Substitutions in an antibody Fv against an Erysipelotrichaceae multidrug transporter

The starting design was an antibody Fv modelled against a multidrug transporter sequence from Erysipelotrichaceae, possibly a single domain. Its heavy chain covered a largely nonpolar helical surface, and its light chain lay beside the target's C-terminal loop.

Target: MYDVNEKDWKILRKKVPVWQENYMEKLNKEYIEILQREHPASQNFWDLEKRIYKDKKSIGVIIDMRRSRMIENILEFLYDK

Starting design: VH: EVQLQQSGPELVQPGASVKISCKTSGYDFLIQLVHWVKQSHGKSLEWIGGIVVLVLEISYKQSFKDKATLTVDKSSSTAYMELNSLTSEDSAVYYCATPKFAYWGQGTLVTVSA VL: DILLTQSPAILSVSPGERVSFSCRASQSISKSLHWFQQRINGSPRLLIEYASKLASGIPSRFSGSGSGTDFTLTINSVESEDIADYYCQQSYTRKPTFGSGTKLEIK

Predicted complex (target, then binder):
Amino acid sequence: MYDVNEKDWKILRKKVPVWQENYMEKLNKEYIEILQREHPASQNFWDLEKRIYKDKKSIGVIIDMRRSRMIENILEFLYDK
Amino acid sequence: EVQLQQSGPELVQPGASVKISCKTSGYDFLIQLVHWVKQSHGKSLEWIGGIVVLVLEISYKQSFKDKATLTVDKSSSTAYMELNSLTSEDSAVYYCATPKFAYWGQGTLVTVSA
Amino acid sequence: DILLTQSPAILSVSPGERVSFSCRASQSISKSLHWFQQRINGSPRLLIEYASKLASGIPSRFSGSGSGTDFTLTINSVESEDIADYYCQQSYTRKPTFGSGTKLEIK
């Protein structure tokens, strides 16, 4: 059971959208690299689709501002294998 | 730029305690996981434990459970590790590190002299 | 607890040679194995994430491979600045462990 005070919650709520944008900027750079590989164009397209399909479910792409979900997502990110 | 600045070297007597600090900057401390690692001279790296700042959740390697105490001060963005009942076997360099060990402090040398 | 066994303890090679470091896990850890470099008097430095992903700012002469229990770090052409100790570390569980290390020496 997690106990996060209101001051920390206000800070967290302001910062999470900024972290998400920074993370997605990193992802976009990786997607550009996929498209620039020296492979057939169709292979690059489908490699990108596979990558986006995986990433769209990740905790850095999906924001859930509900308190319990936010804490769980941060913990999963910190321990991400 | 993420930086972890540790407190300076400690020379202590057996039986004493020491408290090492790890001040972080360039990253949001509230969402940090701070790891602590021991490295005895000429030996491998040994994970001691970690503290998740947001929820104050602490994990220890079992062998360090009664040796180390991890705390944080959110207002100063500083993590601490206290080592108690020091013996010569505790002489080592101690590191703090960020999640996934992506960034490390410079290390704190602790020397326990007879 | 997941044991990481590194071999050999010491590798001694000439500049320009290819060298490989071995790390074996006591159980399957998928690709949750990372490599670090530690130069004398320095802090550990992340080289490879998740068995094969080169960390930011790391020269391309470093590479990693493996999955499951057997992992390899390779330096394609050793340079004098590569003199260091090399460690593997697993993140498969929330209790990380490090290997015993391999010291790289240059003849």

Residues are numbered sequentially along each chain, and antibody residues are marked heavy or light. Heavy Asp28, Leu30 and Ile31 in CDR-H1 met target Asp8, Ile11, Lys15, Trp19 and Ile74. Heavy Leu33 and Val52 and light Arg94 gathered around target Tyr79, while heavy Leu54 and Val55 reached the target's N-terminal loop.

All structures and binding changes described here were computational predictions rather than experimental observations. Each design was made from and compared with the best one so far, termed the reference.

1. Heavy I31D was predicted to destabilize the complex. The isoleucine had rested against target Trp19 and Ile74, and the variant could not be placed reliably. Burying a carboxylate between these nonpolar side chains was probably costly.

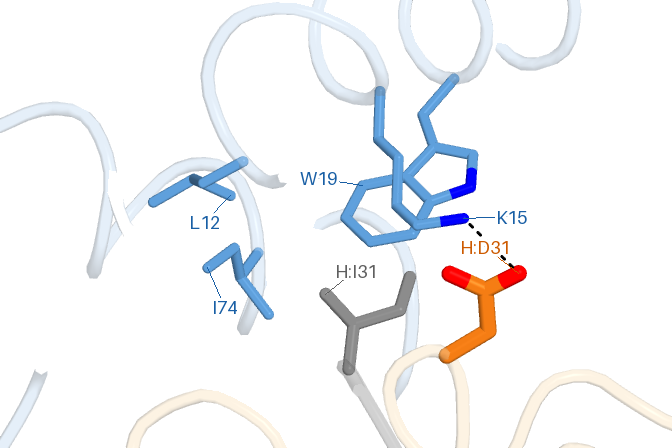
Heavy I31D near target Trp19 and Ile74, with the old side chain in gray, the new one in orange and target residues in blue. Throughout, dashed lines are the polar contacts of just the one model drawn; the description keeps to bonds found in a majority of the models.

2. Heavy L54I, in CDR-H2, left predicted binding essentially unchanged and was not kept. Both isomers touched target Val4, but isoleucine contacted target Ile71 in place of Leu12, apparently an even exchange of aliphatic partners.

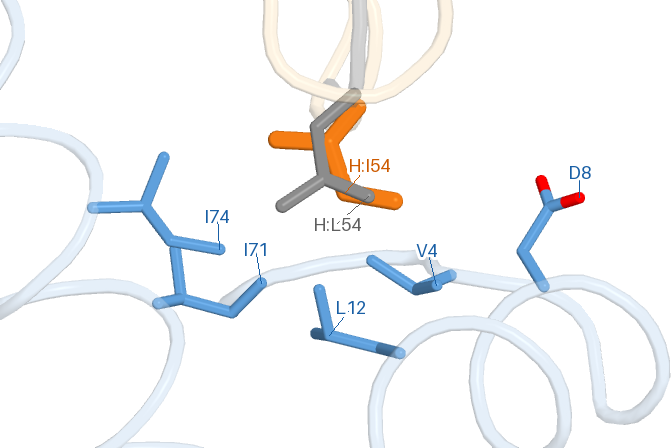
Heavy L54I with target Val4, Leu12 and Ile71.

3. Light S91A, in CDR-L3, had no appreciable effect on predicted stability, and serine was retained. Serine had only grazed target Lys81, and alanine only grazed target Asp80, so there seemed little to gain or lose.

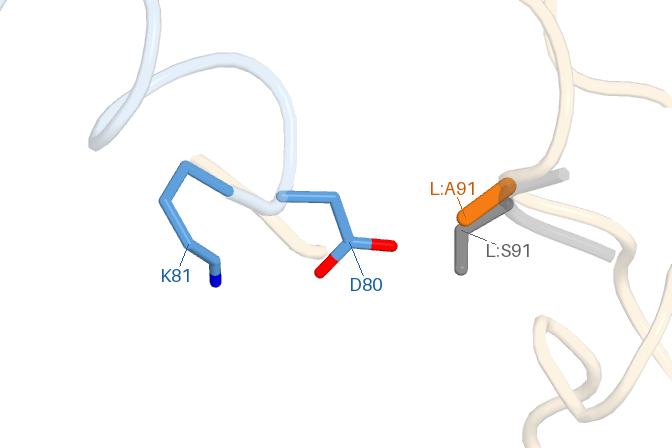
Light S91A beside target Asp80 and Lys81.

4. Heavy D28F was predicted to stabilize the complex, and this design became the reference. Aspartate had formed a salt bridge with target Lys15 and a hydrogen bond to target Trp19. Phenylalanine gave up those bonds but lay against both residues and also reached target Ile11, Leu12 and Val16. Covering this nonpolar patch probably outweighed the polar losses. Elsewhere, light Ser32 gained a hydrogen bond to the target Lys81 backbone, and light Lys53 no longer sat near the like charge of target Lys26.

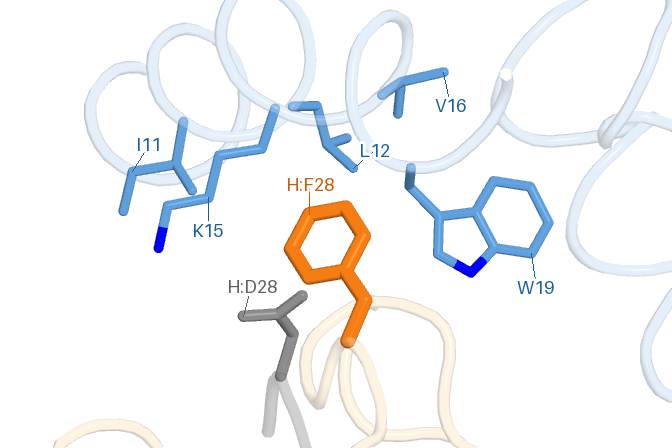
Heavy D28F among target Ile11, Leu12, Lys15, Val16 and Trp19.

5. With light S32A, in CDR-L1, the Fv was predicted to bind about as tightly as the reference, which stayed in place. Alanine lost the hydrogen bond to the target Lys81 backbone and merely brushed that residue, suggesting that the bond contributed little.

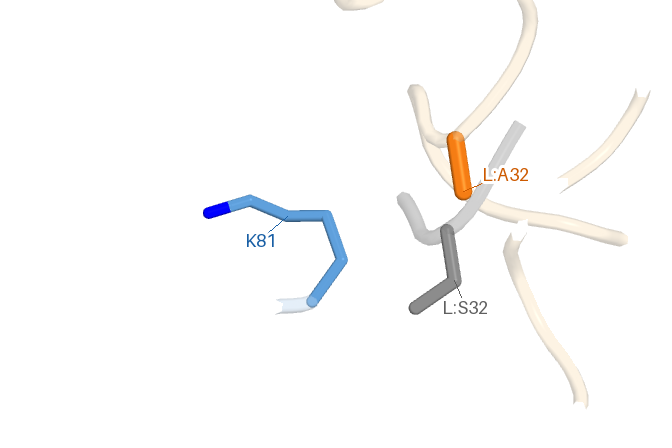
Light S32A next to target Lys81.

6. Light R94M, in CDR-L3, was predicted to destabilize the complex severely. Arginine had lain against target Tyr79, and no dependable binding mode emerged with methionine. A long side chain alone seemed insufficient, perhaps because the guanidinium group suited the aromatic ring.

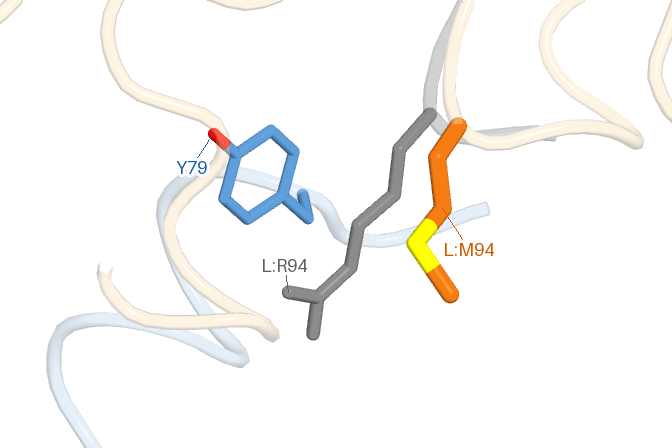
Light R94M overlaid on the reference pose, with target Tyr79.

7. The heavy L54W design was predicted to bind much more weakly. Leucine had fitted against target Val4 and Leu12, whereas the variant's position was uncertain. Since isoleucine had been tolerated, the indole was probably too bulky for this site.

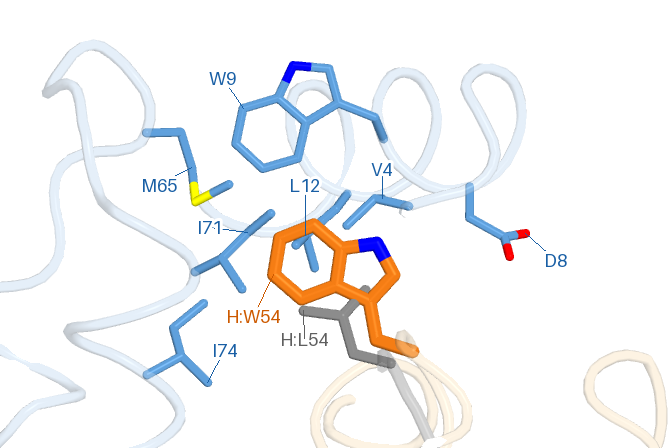
Heavy L54W with target residues including Val4, Leu12 and Ile71.

8. A large destabilization was predicted for heavy S59V, in CDR-H2. Serine had made only marginal contact with target Tyr79, yet the variant lacked a reliable placement. The contacts did not explain an effect of this size.

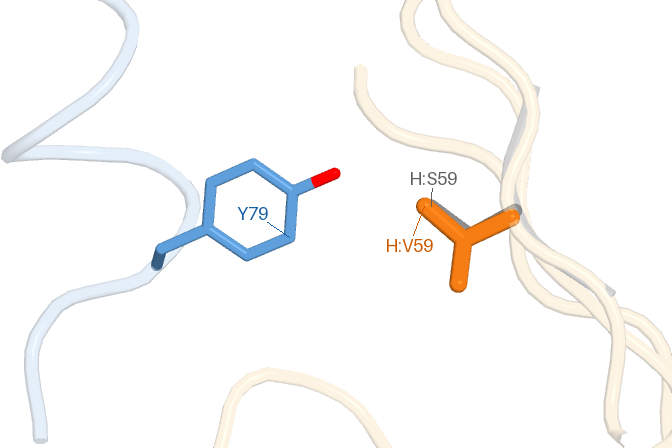
Heavy S59V superimposed on the reference pose, near target Tyr79.

9. Heavy L30F was predicted to tighten binding and was carried forward with heavy D28F. Like the leucine in the reference, phenylalanine contacted target Asp8, Ile11 and Leu12, but its ring may have covered them more fully. Nearby, heavy Ile31 gained contact with target Phe77, while heavy Phe28 lost contact with target Ile11.

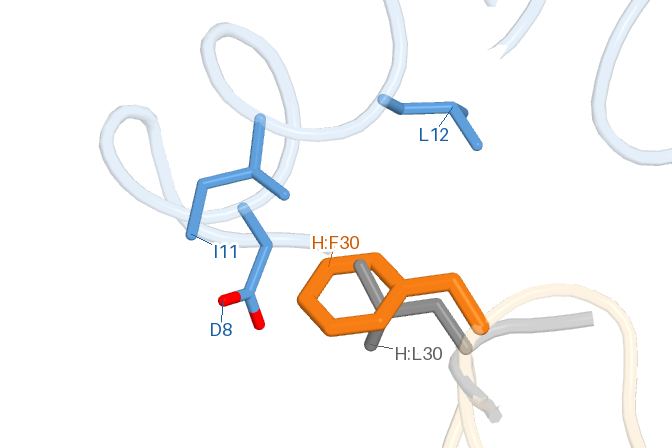
Heavy L30F against target Asp8, Ile11 and Leu12.

10. Light R94G was predicted to weaken binding greatly. Glycine offered no lasting contact to replace that of arginine with target Tyr79. Heavy Val52 also parted from target Leu75 and Tyr79, and heavy Ile31 from target Phe77, suggesting that the arginine helped to seat the neighbouring heavy-chain loops.

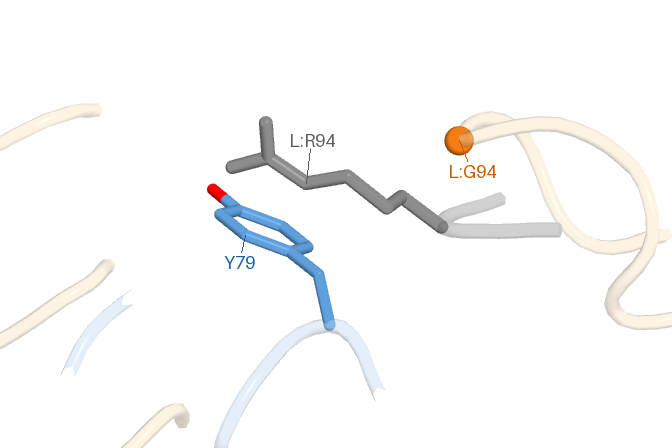
Light R94G beside target Tyr79.

11. Heavy F30H was predicted to destabilize the complex strongly. Phenylalanine had covered target Asp8, Ile11 and Leu12, and histidine yielded no trustworthy arrangement. Because leucine had also been accommodated, the site appeared to need a nonpolar side chain more than a ring.

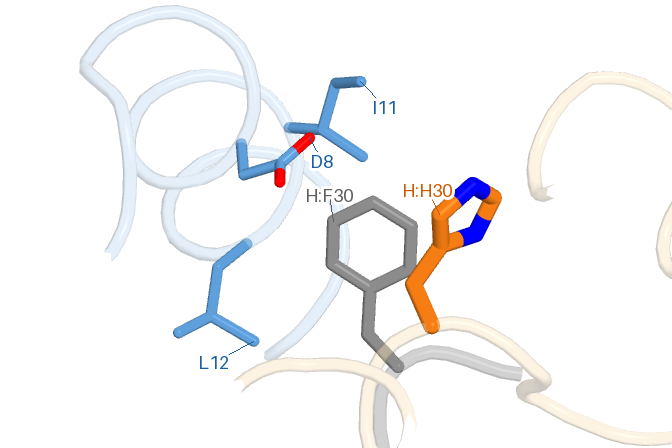
Heavy F30H laid over the reference pose, with target Asp8, Ile11 and Leu12.

12. Predicted binding was little altered by light S91G, which was not adopted. Serine had skimmed target Asp80 and Lys81, and glycine skimmed only the former. Among several nearby shifts, light His34 gained a hydrogen bond to target Asp80, while light Ser32 and Tyr50 lost theirs to the target backbone. These changes seemingly cancelled out.

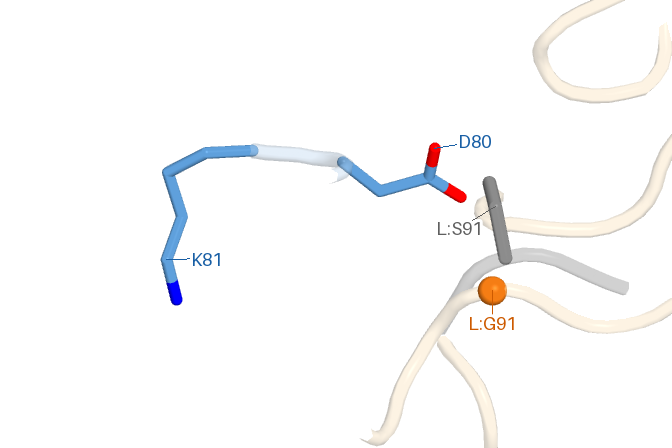
Light S91G near target Asp80 and Lys81.

13. The design combining heavy I58T/P99K with light S32I was predicted to bind more tightly and became the reference. Light Ile32 lay against target Asp80 and Lys81, replacing the serine's hydrogen bond. Heavy Lys99 lost the proline's contact with target Leu78, and heavy position 58 had no persistent target contact before or after. Heavy Tyr27 gained packing and a hydrogen bond with target Trp19, heavy Phe28 exchanged target Val16 for Ile11, and light Tyr50 lost its contacts with target Lys81 and the Asp80 backbone. The benefit could not be assigned to any one substitution.

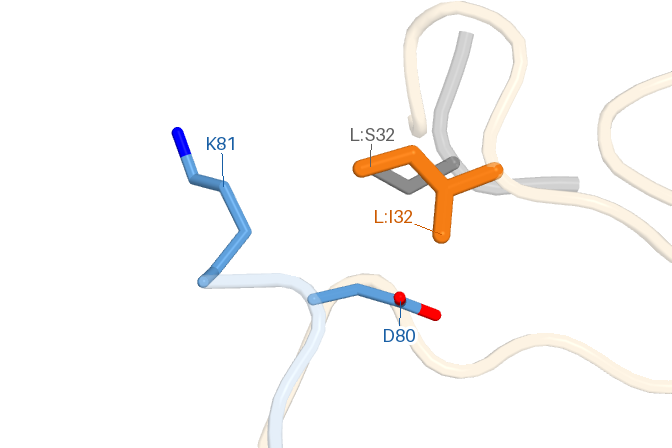
Light S32I with target Asp80 and Lys81.

14. The reversion heavy F28D was predicted to make binding far weaker. Phenylalanine had covered target Ile11, Leu12 and Lys15, whereas aspartate scarcely reached target Trp19 and did not recover its original salt bridge. Heavy Tyr27 also lost its hydrogen bond to target Trp19. New hydrogen bonds elsewhere, including one from light Tyr92 to target Lys81, apparently could not replace the nonpolar packing.

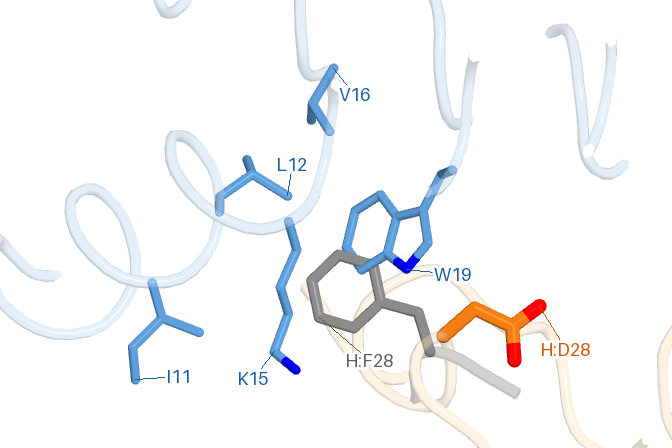
Heavy F28D among target Ile11, Leu12, Lys15, Val16 and Trp19.

15. Heavy F30V/L54N/E57R was predicted to destabilize the complex greatly. In the reference, heavy Phe30 and Leu54 both touched target Leu12, and heavy Glu57 lay against target Tyr2 and formed a hydrogen bond to it. The variant could not be positioned with confidence. Lost bulk, added polarity at a nonpolar site and charge reversal were all plausible causes, but their effects were not separated.

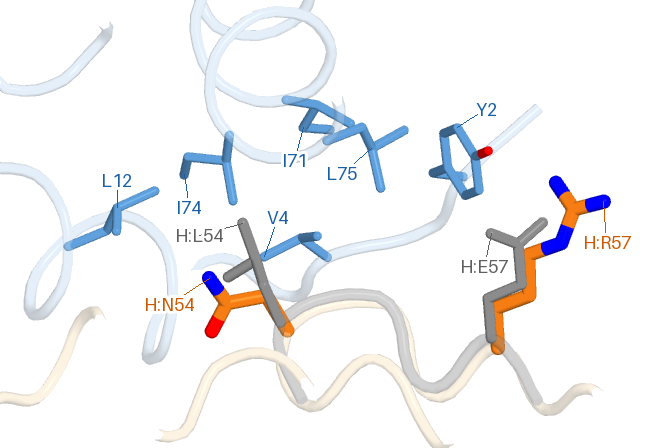
Heavy L54N/E57R overlaid on the reference pose, with target residues including Tyr2, Val4 and Leu12.

Design 13 was the best overall, carrying heavy D28F/L30F/I58T/P99K and light S32I. It was predicted to bind far more tightly than the starting design, although its interface was modelled with only moderate confidence.

Final design: VH: EVQLQQSGPELVQPGASVKISCKTSGYFFFIQLVHWVKQSHGKSLEWIGGIVVLVLETSYKQSFKDKATLTVDKSSSTAYMELNSLTSEDSAVYYCATKKFAYWGQGTLVTVSA VL: DILLTQSPAILSVSPGERVSFSCRASQSISKILHWFQQRINGSPRLLIEYASKLASGIPSRFSGSGSGTDFTLTINSVESEDIADYYCQQSYTRKPTFGSGTKLEIK

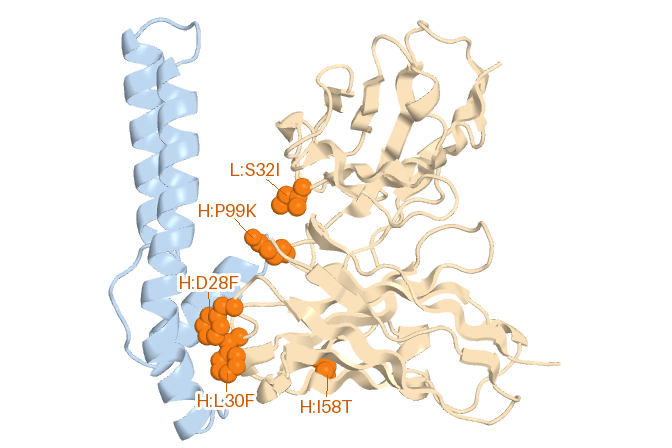
The whole final complex, with the target in pale blue, the Fv in pale orange and side chains that differ from the start as orange spheres.

The predictions favored nonpolar coverage of the target helix bearing Ile11, Leu12 and Trp19, with phenylalanine at heavy positions 28 and 30 and isoleucine at heavy position 31. They also favored leucine or isoleucine at heavy position 54 beside target Val4, and retention of light Arg94 and heavy Ser59 near target Tyr79. Polar contacts bordered this core in the final model, including salt bridges from heavy Lys74 to target Asp8 and from heavy Lys100 to target Asp80, although neither lysine was varied. Near target Asp80 and Lys81, light position 91 tolerated small residues, and light position 32 accepted serine, alanine or, in combination, isoleucine. The choices to avoid, as modelled, were aspartate at heavy position 28 or 31, histidine at heavy 30, tryptophan at heavy 54, valine at heavy 59, and methionine or glycine at light 94.